Side-chain replacements in a minibinder against a MarR family regulator

The surface covered by this binder was mostly helical, with hydrophobic side chains set among polar and charged ones and a few loop residues between the helices. It belonged to a MarR family winged helix-turn-helix transcriptional regulator from Oscillospiraceae. All structures and outcomes here were computed, not measured.

Target sequence: MADNRKKNILRYSKYIHLKIECEINTMLAGKGITAAQSHVLMYIMEHNGEPVFSTAIHHDLNISRATVSGLIKKLRAGGYLSYEGSDDDERHKKIIATEKAYTLQQDICDCLKKIETMAFRNFTDQELDEMERLQKKMIDNTI

Starting minibinder, 64 residues: MTKAEELKEYLEEGNSIMKFVKKYYGINPELDALDRFNAAAEKKDYQAVVDLMEEYAEMMKEIQ

Backbone model:
Amino acid sequence: MADNRKKNILRYSKYIHLKIECEINTMLAGKGITAAQSHVLMYIMEHNGEPVFSTAIHHDLNISRATVSGLIKKLRAGGYLSYEGSDDDERHKKIIATEKAYTLQQDICDCLKKIETMAFRNFTDQELDEMERLQKKMIDNTI
Amino acid sequence: MTKAEELKEYLEEGNSIMKFVKKYYGINPELDALDRFNAAAEKKDYQAVVDLMEEYAEMMKEIQ
């Protein structure tokens, strides 16, 4: 009778994730970047100008090196990222966000804030606390 | 020409999986989907890549 709750929670989590990514893509379309690109870009910009190794992106975003390489190539072609240093060795994998990327930062933050406002409309502080606790509990179970 | 053959040529020309998905399905895939497509493409199983893309596109009809 209530044994579908776990399946529903997993289905809802996937739906919400995909819906949010679709909204990000829609809101950023006029800026010429995708939601996937924005996640990589925001990760790099959170390092306050410090160069980021491509291996850190691979590890922290839990995506393959091939996917990181493809996203970096696209973002570099768009002028949002550059390599730090000379072009001779593994240090070429150190990535830094350009001034063009920082001009986009506020737009991405505004997009994410709008999504938060919409997604958590009518949530109480208590509901937010409990949801965060329960999601961390699921993460700890290594799903 | 099959879609798997088109994908193979597209990637061999230096184009991205992300660009292919946008061109043929009108979708910008999220990171996890893109990663699944790239993993299959690394195995050179281009039909598997197309199958994954079509499954993803069908699922996204409910979102859009």
């Amino acid at each position: 009778m209530a044994d579908n709750r776990k399946k529903n929670i997993l289905r809802y989590s996937k739906y919400i994730h995909l819906k949010i990514e679709c909204e990000i893509n829609t809101m950023l379309a006029g800026k010429g970047i995708t939601a996937a690109q924005s996640h990589v870009l925001m990760y790099i910009m959170e390092h306050n100008g410090e160069p980021v190794f491509s291996t850190a992106i691979h590890h922290d975003l839990n995506i393959s090196r091939a996917t990181v390489s493809g996203l970096i190539k696209k973002l570099r072609a768009g002028g949002y990222l550059s390599y730090e240093g000379s072009d001779d060795d593994e240090r070429h994998k150190k990535i830094i966000a350009t001034e063009k990327a920082y001009t986009l930062q506020q737009d991405i933050c505004d997009c994410l804030k709008k999504i938060e406002t919409m997604a958590f409309r009518n949530f109480t502080d208590q509901e937010l606390d409990e949801m965060e606790r329960l999601q961390k509990k699921m993460i700890d179970n290594t799903i | 020409m099959t879609k798997a053959e088109e994908l193979k040529e597209y990637l061999e020309e230096g184009n991205s999986i992300m660009k292919f998905v946008k061109k043929y399905y009108g979708i910008n895939p999220e990171l996890d989907a893109l990663d699944r497509f790239n993993a299959a493409a690394e195995k050179k199983d281009y039909q598997a890549v197309v199958d994954l893309m079509e499954e993803y596109a069908e699922m996204m009809k409910e979102i859009q």

Each variant was made from, and compared with, the working design, meaning the best one so far. Replacements always refer to the binder.

1. The replacement p.Asn28Tyr was computed to be strongly unfavorable. In a binder loop, Asn28 had made a backbone hydrogen bond to target Asn25 and rested against it and Thr34. The variant had no reliable pose, perhaps because the aromatic ring was too bulky there.

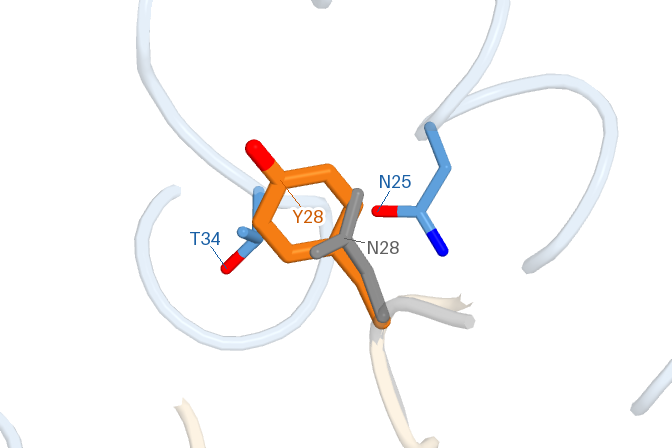
p.Asn28Tyr overlaid on the earlier pose, with the old side chain gray, the new one orange, and target Asn25 and Thr34 blue. Here and below, any dashes link polar atoms that lie close in one sampled model; the text follows the consensus of the predictions, so the two can differ.

2. The calculation heavily disfavored p.Leu31Ser + p.Met59Tyr + p.Ile63Phe. Leu31, in binder helix 3, had lain against target Ala36, His39 and Ile63, while the two helix 4 residues had covered target Lys14, Tyr15, Leu18 and Lys19. No convincing complex remained; lost hydrophobic packing or crowding by the rings could have been responsible.

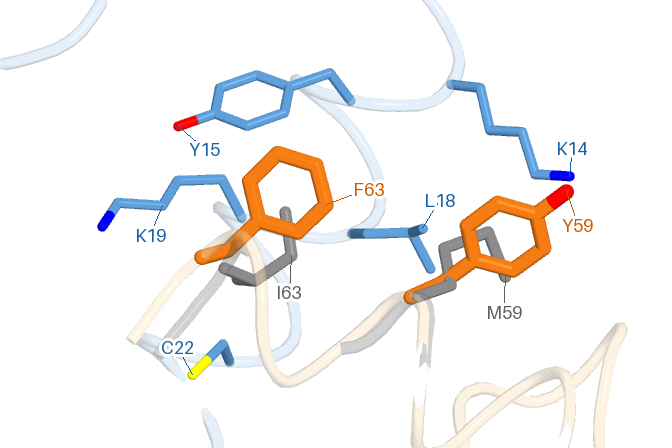
p.Ile63Phe and p.Met59Tyr on the earlier pose, near target Lys14, Tyr15, Leu18 and Lys19.

3. The predicted effect of p.Lys19Asp + p.Leu31Val + p.Ala39Lys was positive, and this became the working design. In binder helix 2, Lys19 had only grazed the like-charged target Lys74, whereas aspartate formed a salt bridge with it. Binder Val31 kept target Ala36 and Ile63 but lost His39, and binder Lys39 brushed target Ser64. Binder Met18 also gained target Lys74, while binder Leu34 lost target Leu71. The charge pairing was a plausible benefit, though it was not tested alone.

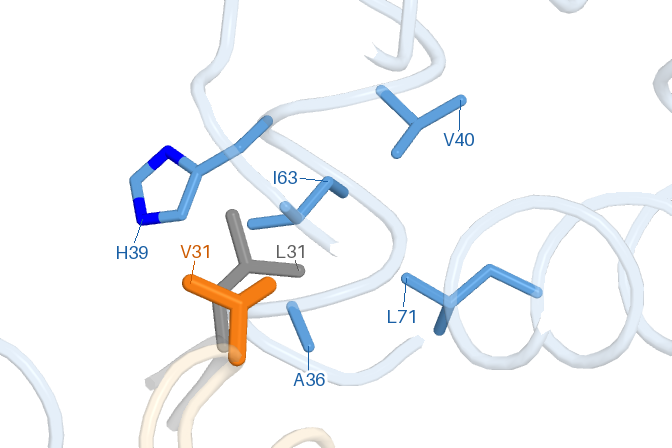
p.Leu31Val beside target Ala36, His39 and Ile63.

4. With p.Ser16Tyr + p.Asn28His + p.Asp35Arg, the variant was expected to be a much weaker binder. Asp35, in binder helix 3, had hydrogen-bonded to target Ser64, including its backbone, and to Thr67. Arginine cannot accept hydrogen bonds as a carboxylate does, which may explain the lack of a dependable pose, although either loop replacement could have contributed.

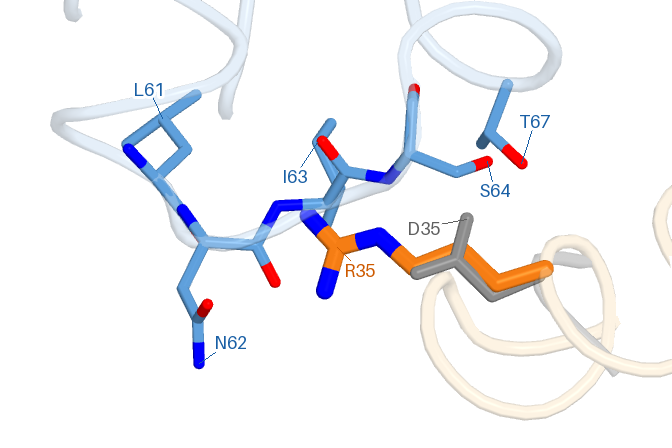
p.Asp35Arg on the earlier pose, near target Ile63, Ser64 and Thr67.

5. The combination p.Asp32Glu + p.Leu34Met + p.Met59Phe badly underperformed in silico and could not be placed with confidence. Binder Asp32 and Leu34 had made only light contact, while Met59 had leaned on target Lys14 and Leu18. A rigid ring may have fitted there less well than flexible methionine, but its effect was not isolated.

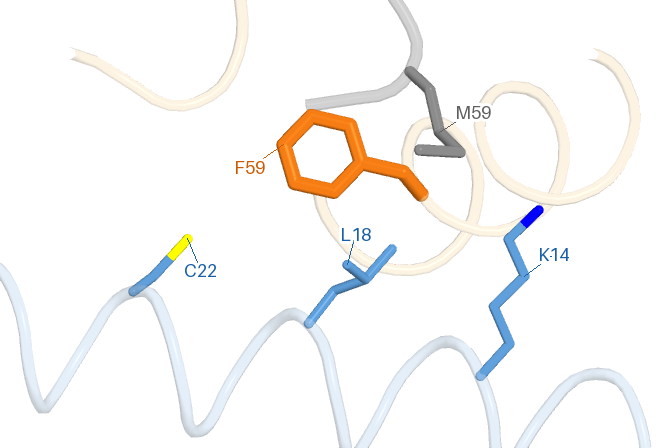
p.Met59Phe on the earlier pose, near target Lys14, Leu18 and Cys22.

6. The calculation favored p.Glu30Ser + p.Asn38Thr + p.Met60Ile, and all three were carried forward. The loop serine kept target Glu21 and let go of Leu18, possibly relieving repulsion between two glutamates. Binder Thr38 traded a hydrogen bond to target Thr67 for packing against Ala66, and position 60 shifted from target Leu18 to Cys22. Elsewhere, binder Asp32 gained a hydrogen bond to target His17, binder Leu34 recovered target Leu71, and binder Lys39 took over from Asp35 in packing against target Ser64.

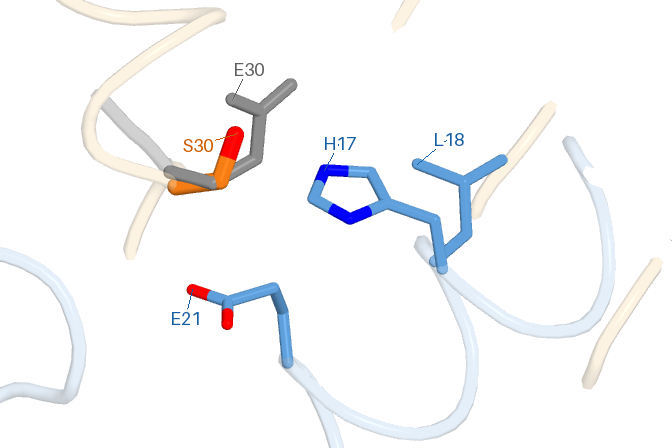
p.Glu30Ser beside target His17, Leu18 and Glu21.

7. For p.Ser16Arg + p.Leu34Met + p.Ile63Val, the predicted effect was strongly negative. Binder Leu34 had contacted target Thr67 and Leu71, and binder Ile63 had covered target Tyr15, Leu18 and Lys19. Both patches may have suffered, and arginine added positive charge near target Lys74, but no trustworthy pose was available to check.

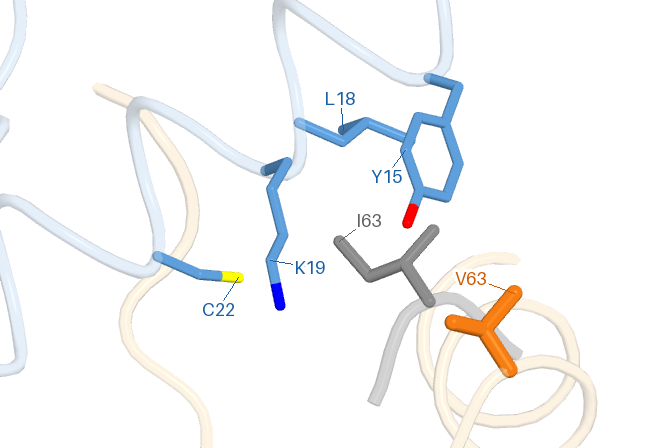
p.Ile63Val on the earlier pose, near target Tyr15, Leu18 and Lys19.

8. The set p.Asp19Gln + p.Glu42Phe + p.Ile63Met was computed to be highly unfavorable, leaving the binding mode uncertain. Neutral glutamine could not keep the salt bridge to target Lys74. The side chains facing target Ala66 and Leu18 changed too, so the cause remained open.

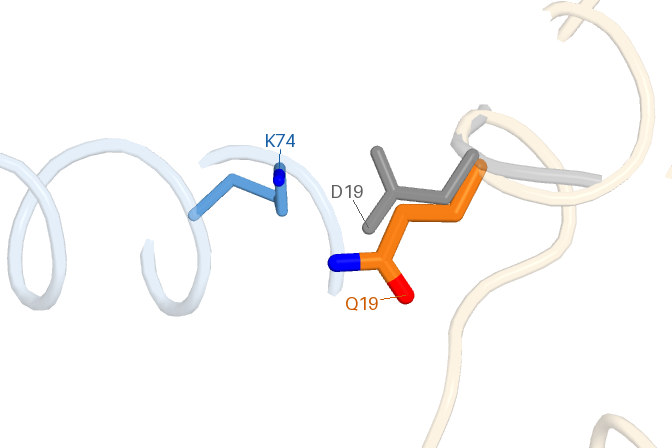
p.Asp19Gln on the earlier pose, near target Lys74.

9. On its own, p.Tyr56Phe underperformed in silico. Either ring, projecting from binder helix 4, lay against target Leu18, so the contacts did not explain the cost of removing the hydroxyl.

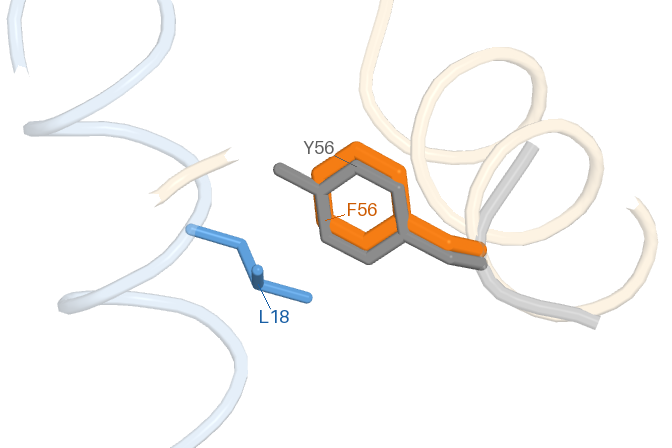
p.Tyr56Phe beside target Leu18.

10. The replacement p.Asn28Thr was disfavored by the calculation. Threonine preserved the backbone hydrogen bond to target Asn25 and the contact with Thr34, and even added packing against Asn25. Asparagine may simply have suited the shape of the binder's loop better.

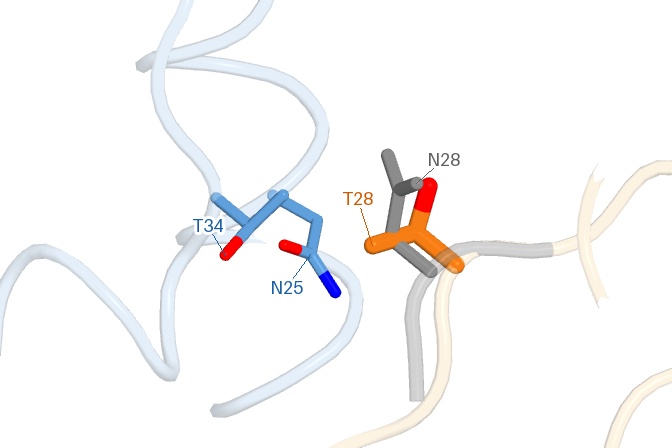
p.Asn28Thr beside target Asn25 and Thr34.

11. The variant p.Asp35Phe + p.Glu42Trp + p.Ile60Ser was expected to be a far weaker binder. Phenylalanine could not reproduce aspartate's hydrogen bonds to target Ser64 and Thr67, tryptophan added bulk near target Ala66, and serine offered target Cys22 little hydrophobic surface. Any of these might explain why no credible complex emerged.

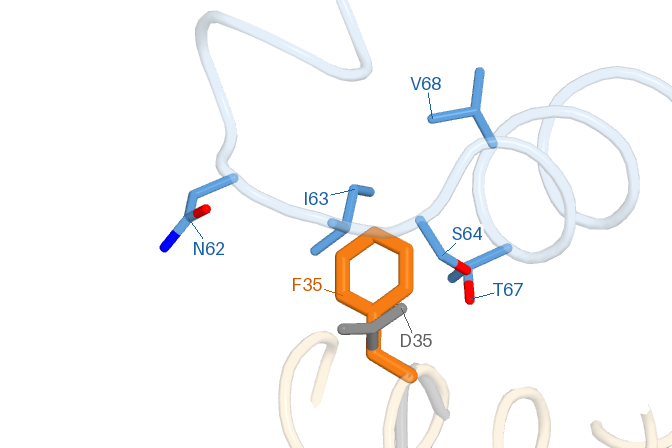
p.Asp35Phe on the earlier pose, near target Ile63, Ser64 and Thr67.

12. Together, p.Gly14Asn + p.Asn28Ile + p.Thr38Glu had a large negative predicted effect. Binder position 14 still skimmed target Lys73, position 28 retained its backbone hydrogen bond to target Asn25, and position 38 moved from target Ala66 to Thr67. These modest shifts explained little; strain in the binder's loops was one possibility.

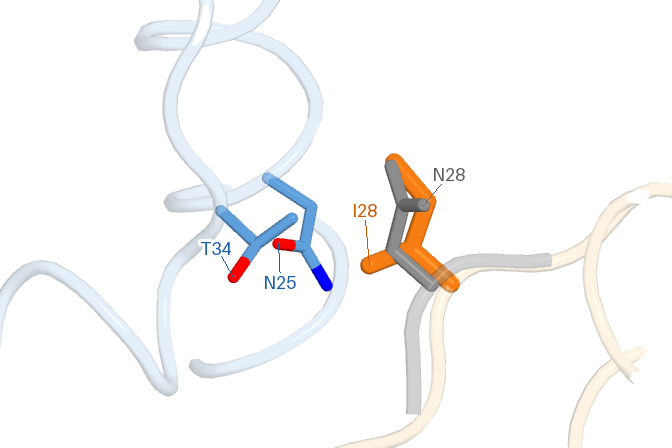
p.Asn28Ile beside target Asn25 and Thr34.

13. The calculation strongly disfavored p.Ile63Gln. Near the end of binder helix 4, isoleucine had nestled against target Tyr15, Leu18 and Lys19. A polar amide here was enough to leave the pose unresolved, suggesting that this patch needed hydrophobic cover.

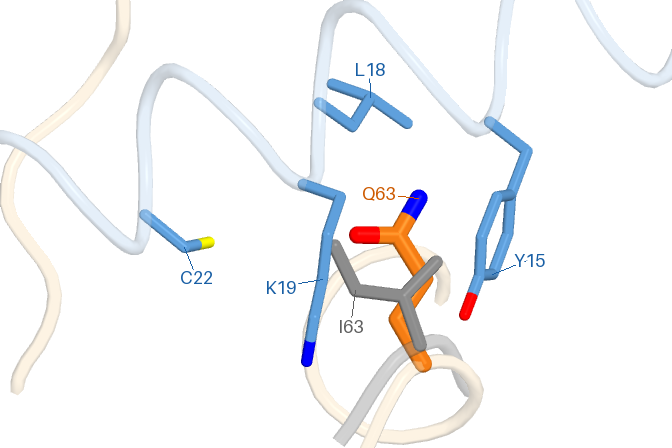
p.Ile63Gln on the earlier pose, near target Tyr15, Leu18 and Lys19.

14. In silico, p.Ser16Trp + p.Asp32Met + p.Leu34Tyr underperformed by a wide margin. Tryptophan spread over target Gly70, Leu71 and Lys74, tyrosine kept target Thr67 and Leu71, and binder Ile60 gained target Leu18. Methionine, however, lost the hydrogen bond to target His17. That loss, or crowding by the rings, may have outweighed the extra packing.

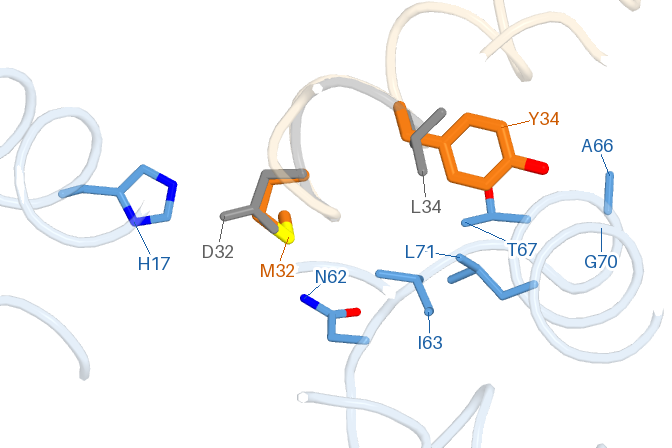
p.Leu34Tyr and p.Asp32Met beside target His17, Ile63, Thr67 and Leu71.

15. The replacement p.Val31Leu was computed to be favorable and entered the working design. Valine by then reached target Ala36, His39 and Ile63, and leucine met the same three, probably filling the space more fully. Binder Asn28 also gained packing against target Asn25. This suggested that variant 3 had improved despite its valine.

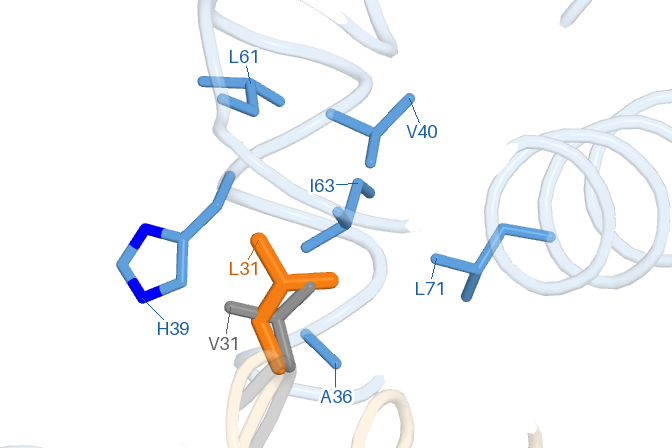
p.Val31Leu beside target Ala36, His39 and Ile63.

16. With p.Leu31Lys, a much weaker binder was expected, and no reliable pose was found. Taking leucine's place against target Ala36, His39 and Ile63 would probably have buried a charge in largely nonpolar surroundings.

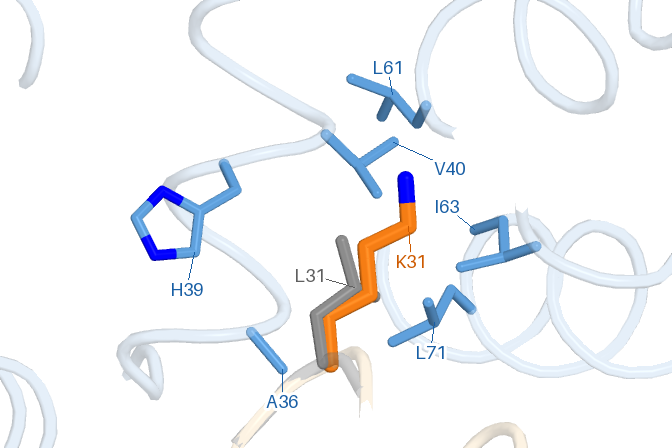
p.Leu31Lys on the earlier pose, near target Ala36, His39 and Ile63.

17. The predicted effect of p.Ser30Asn + p.Leu34Ile + p.Ile63Trp was sharply negative, with no well-defined complex. The serine had touched target Glu21, the leucine Thr67 and Leu71, and the isoleucine Leu18 and Lys19. Tryptophan's bulk was a plausible problem, as was the altered branching at binder position 34.

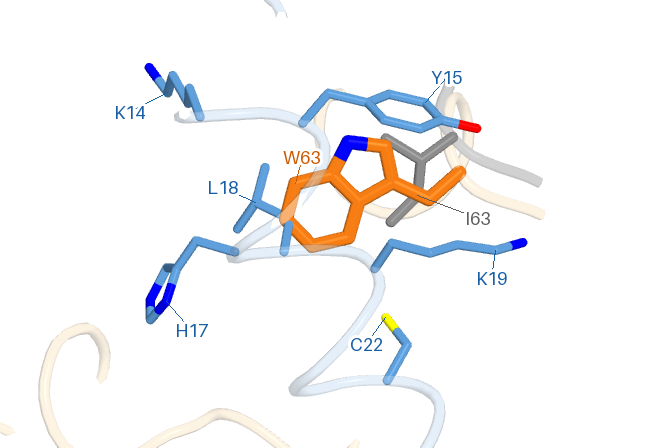
p.Ile63Trp on the earlier pose, near target Tyr15, Leu18 and Lys19.

The best design overall was variant 15, which far outperformed the start in silico. It carried p.Lys19Asp + p.Glu30Ser + p.Asn38Thr + p.Ala39Lys + p.Met60Ile, with the starting leucine back at position 31.

Final sequence: MTKAEELKEYLEEGNSIMDFVKKYYGINPSLDALDRFTKAAEKKDYQAVVDLMEEYAEMIKEIQ

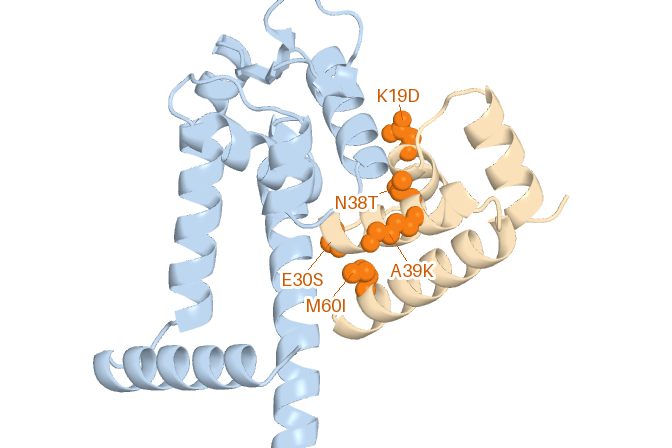
The whole final complex, with the target pale blue, the binder pale orange, and side chains that differ from the start as orange spheres.

Against this target, the predictions favored aliphatic side chains on two patches. In binder helix 3, Leu31 covered target Ala36, His39 and Ile63, and Leu34 covered target Thr67 and Leu71. In binder helix 4, Met59, Ile60 and Ile63 lined target Lys14, Leu18, Lys19 and Cys22. Single replacements directly supported leucine at binder position 31 and isoleucine at 63, as well as Asn28 and Tyr56.

Around that core, the favored binder had well-placed polar groups: the Asn28 backbone at target Asn25, Asp35 at target Ser64 and Thr67, and Asp19 opposite target Lys74. It also set small side chains, Ser30 and Thr38, against target Glu21 and Ala66. Evidence for the aspartates and these small residues came only from combined replacements.

The predictions argued against a positive charge at binder position 31, a polar side chain at 63, and exchanging Asn28 or, less certainly, Asp35. Every variant that introduced an aromatic ring was also disfavored, even when the ring covered more of the target.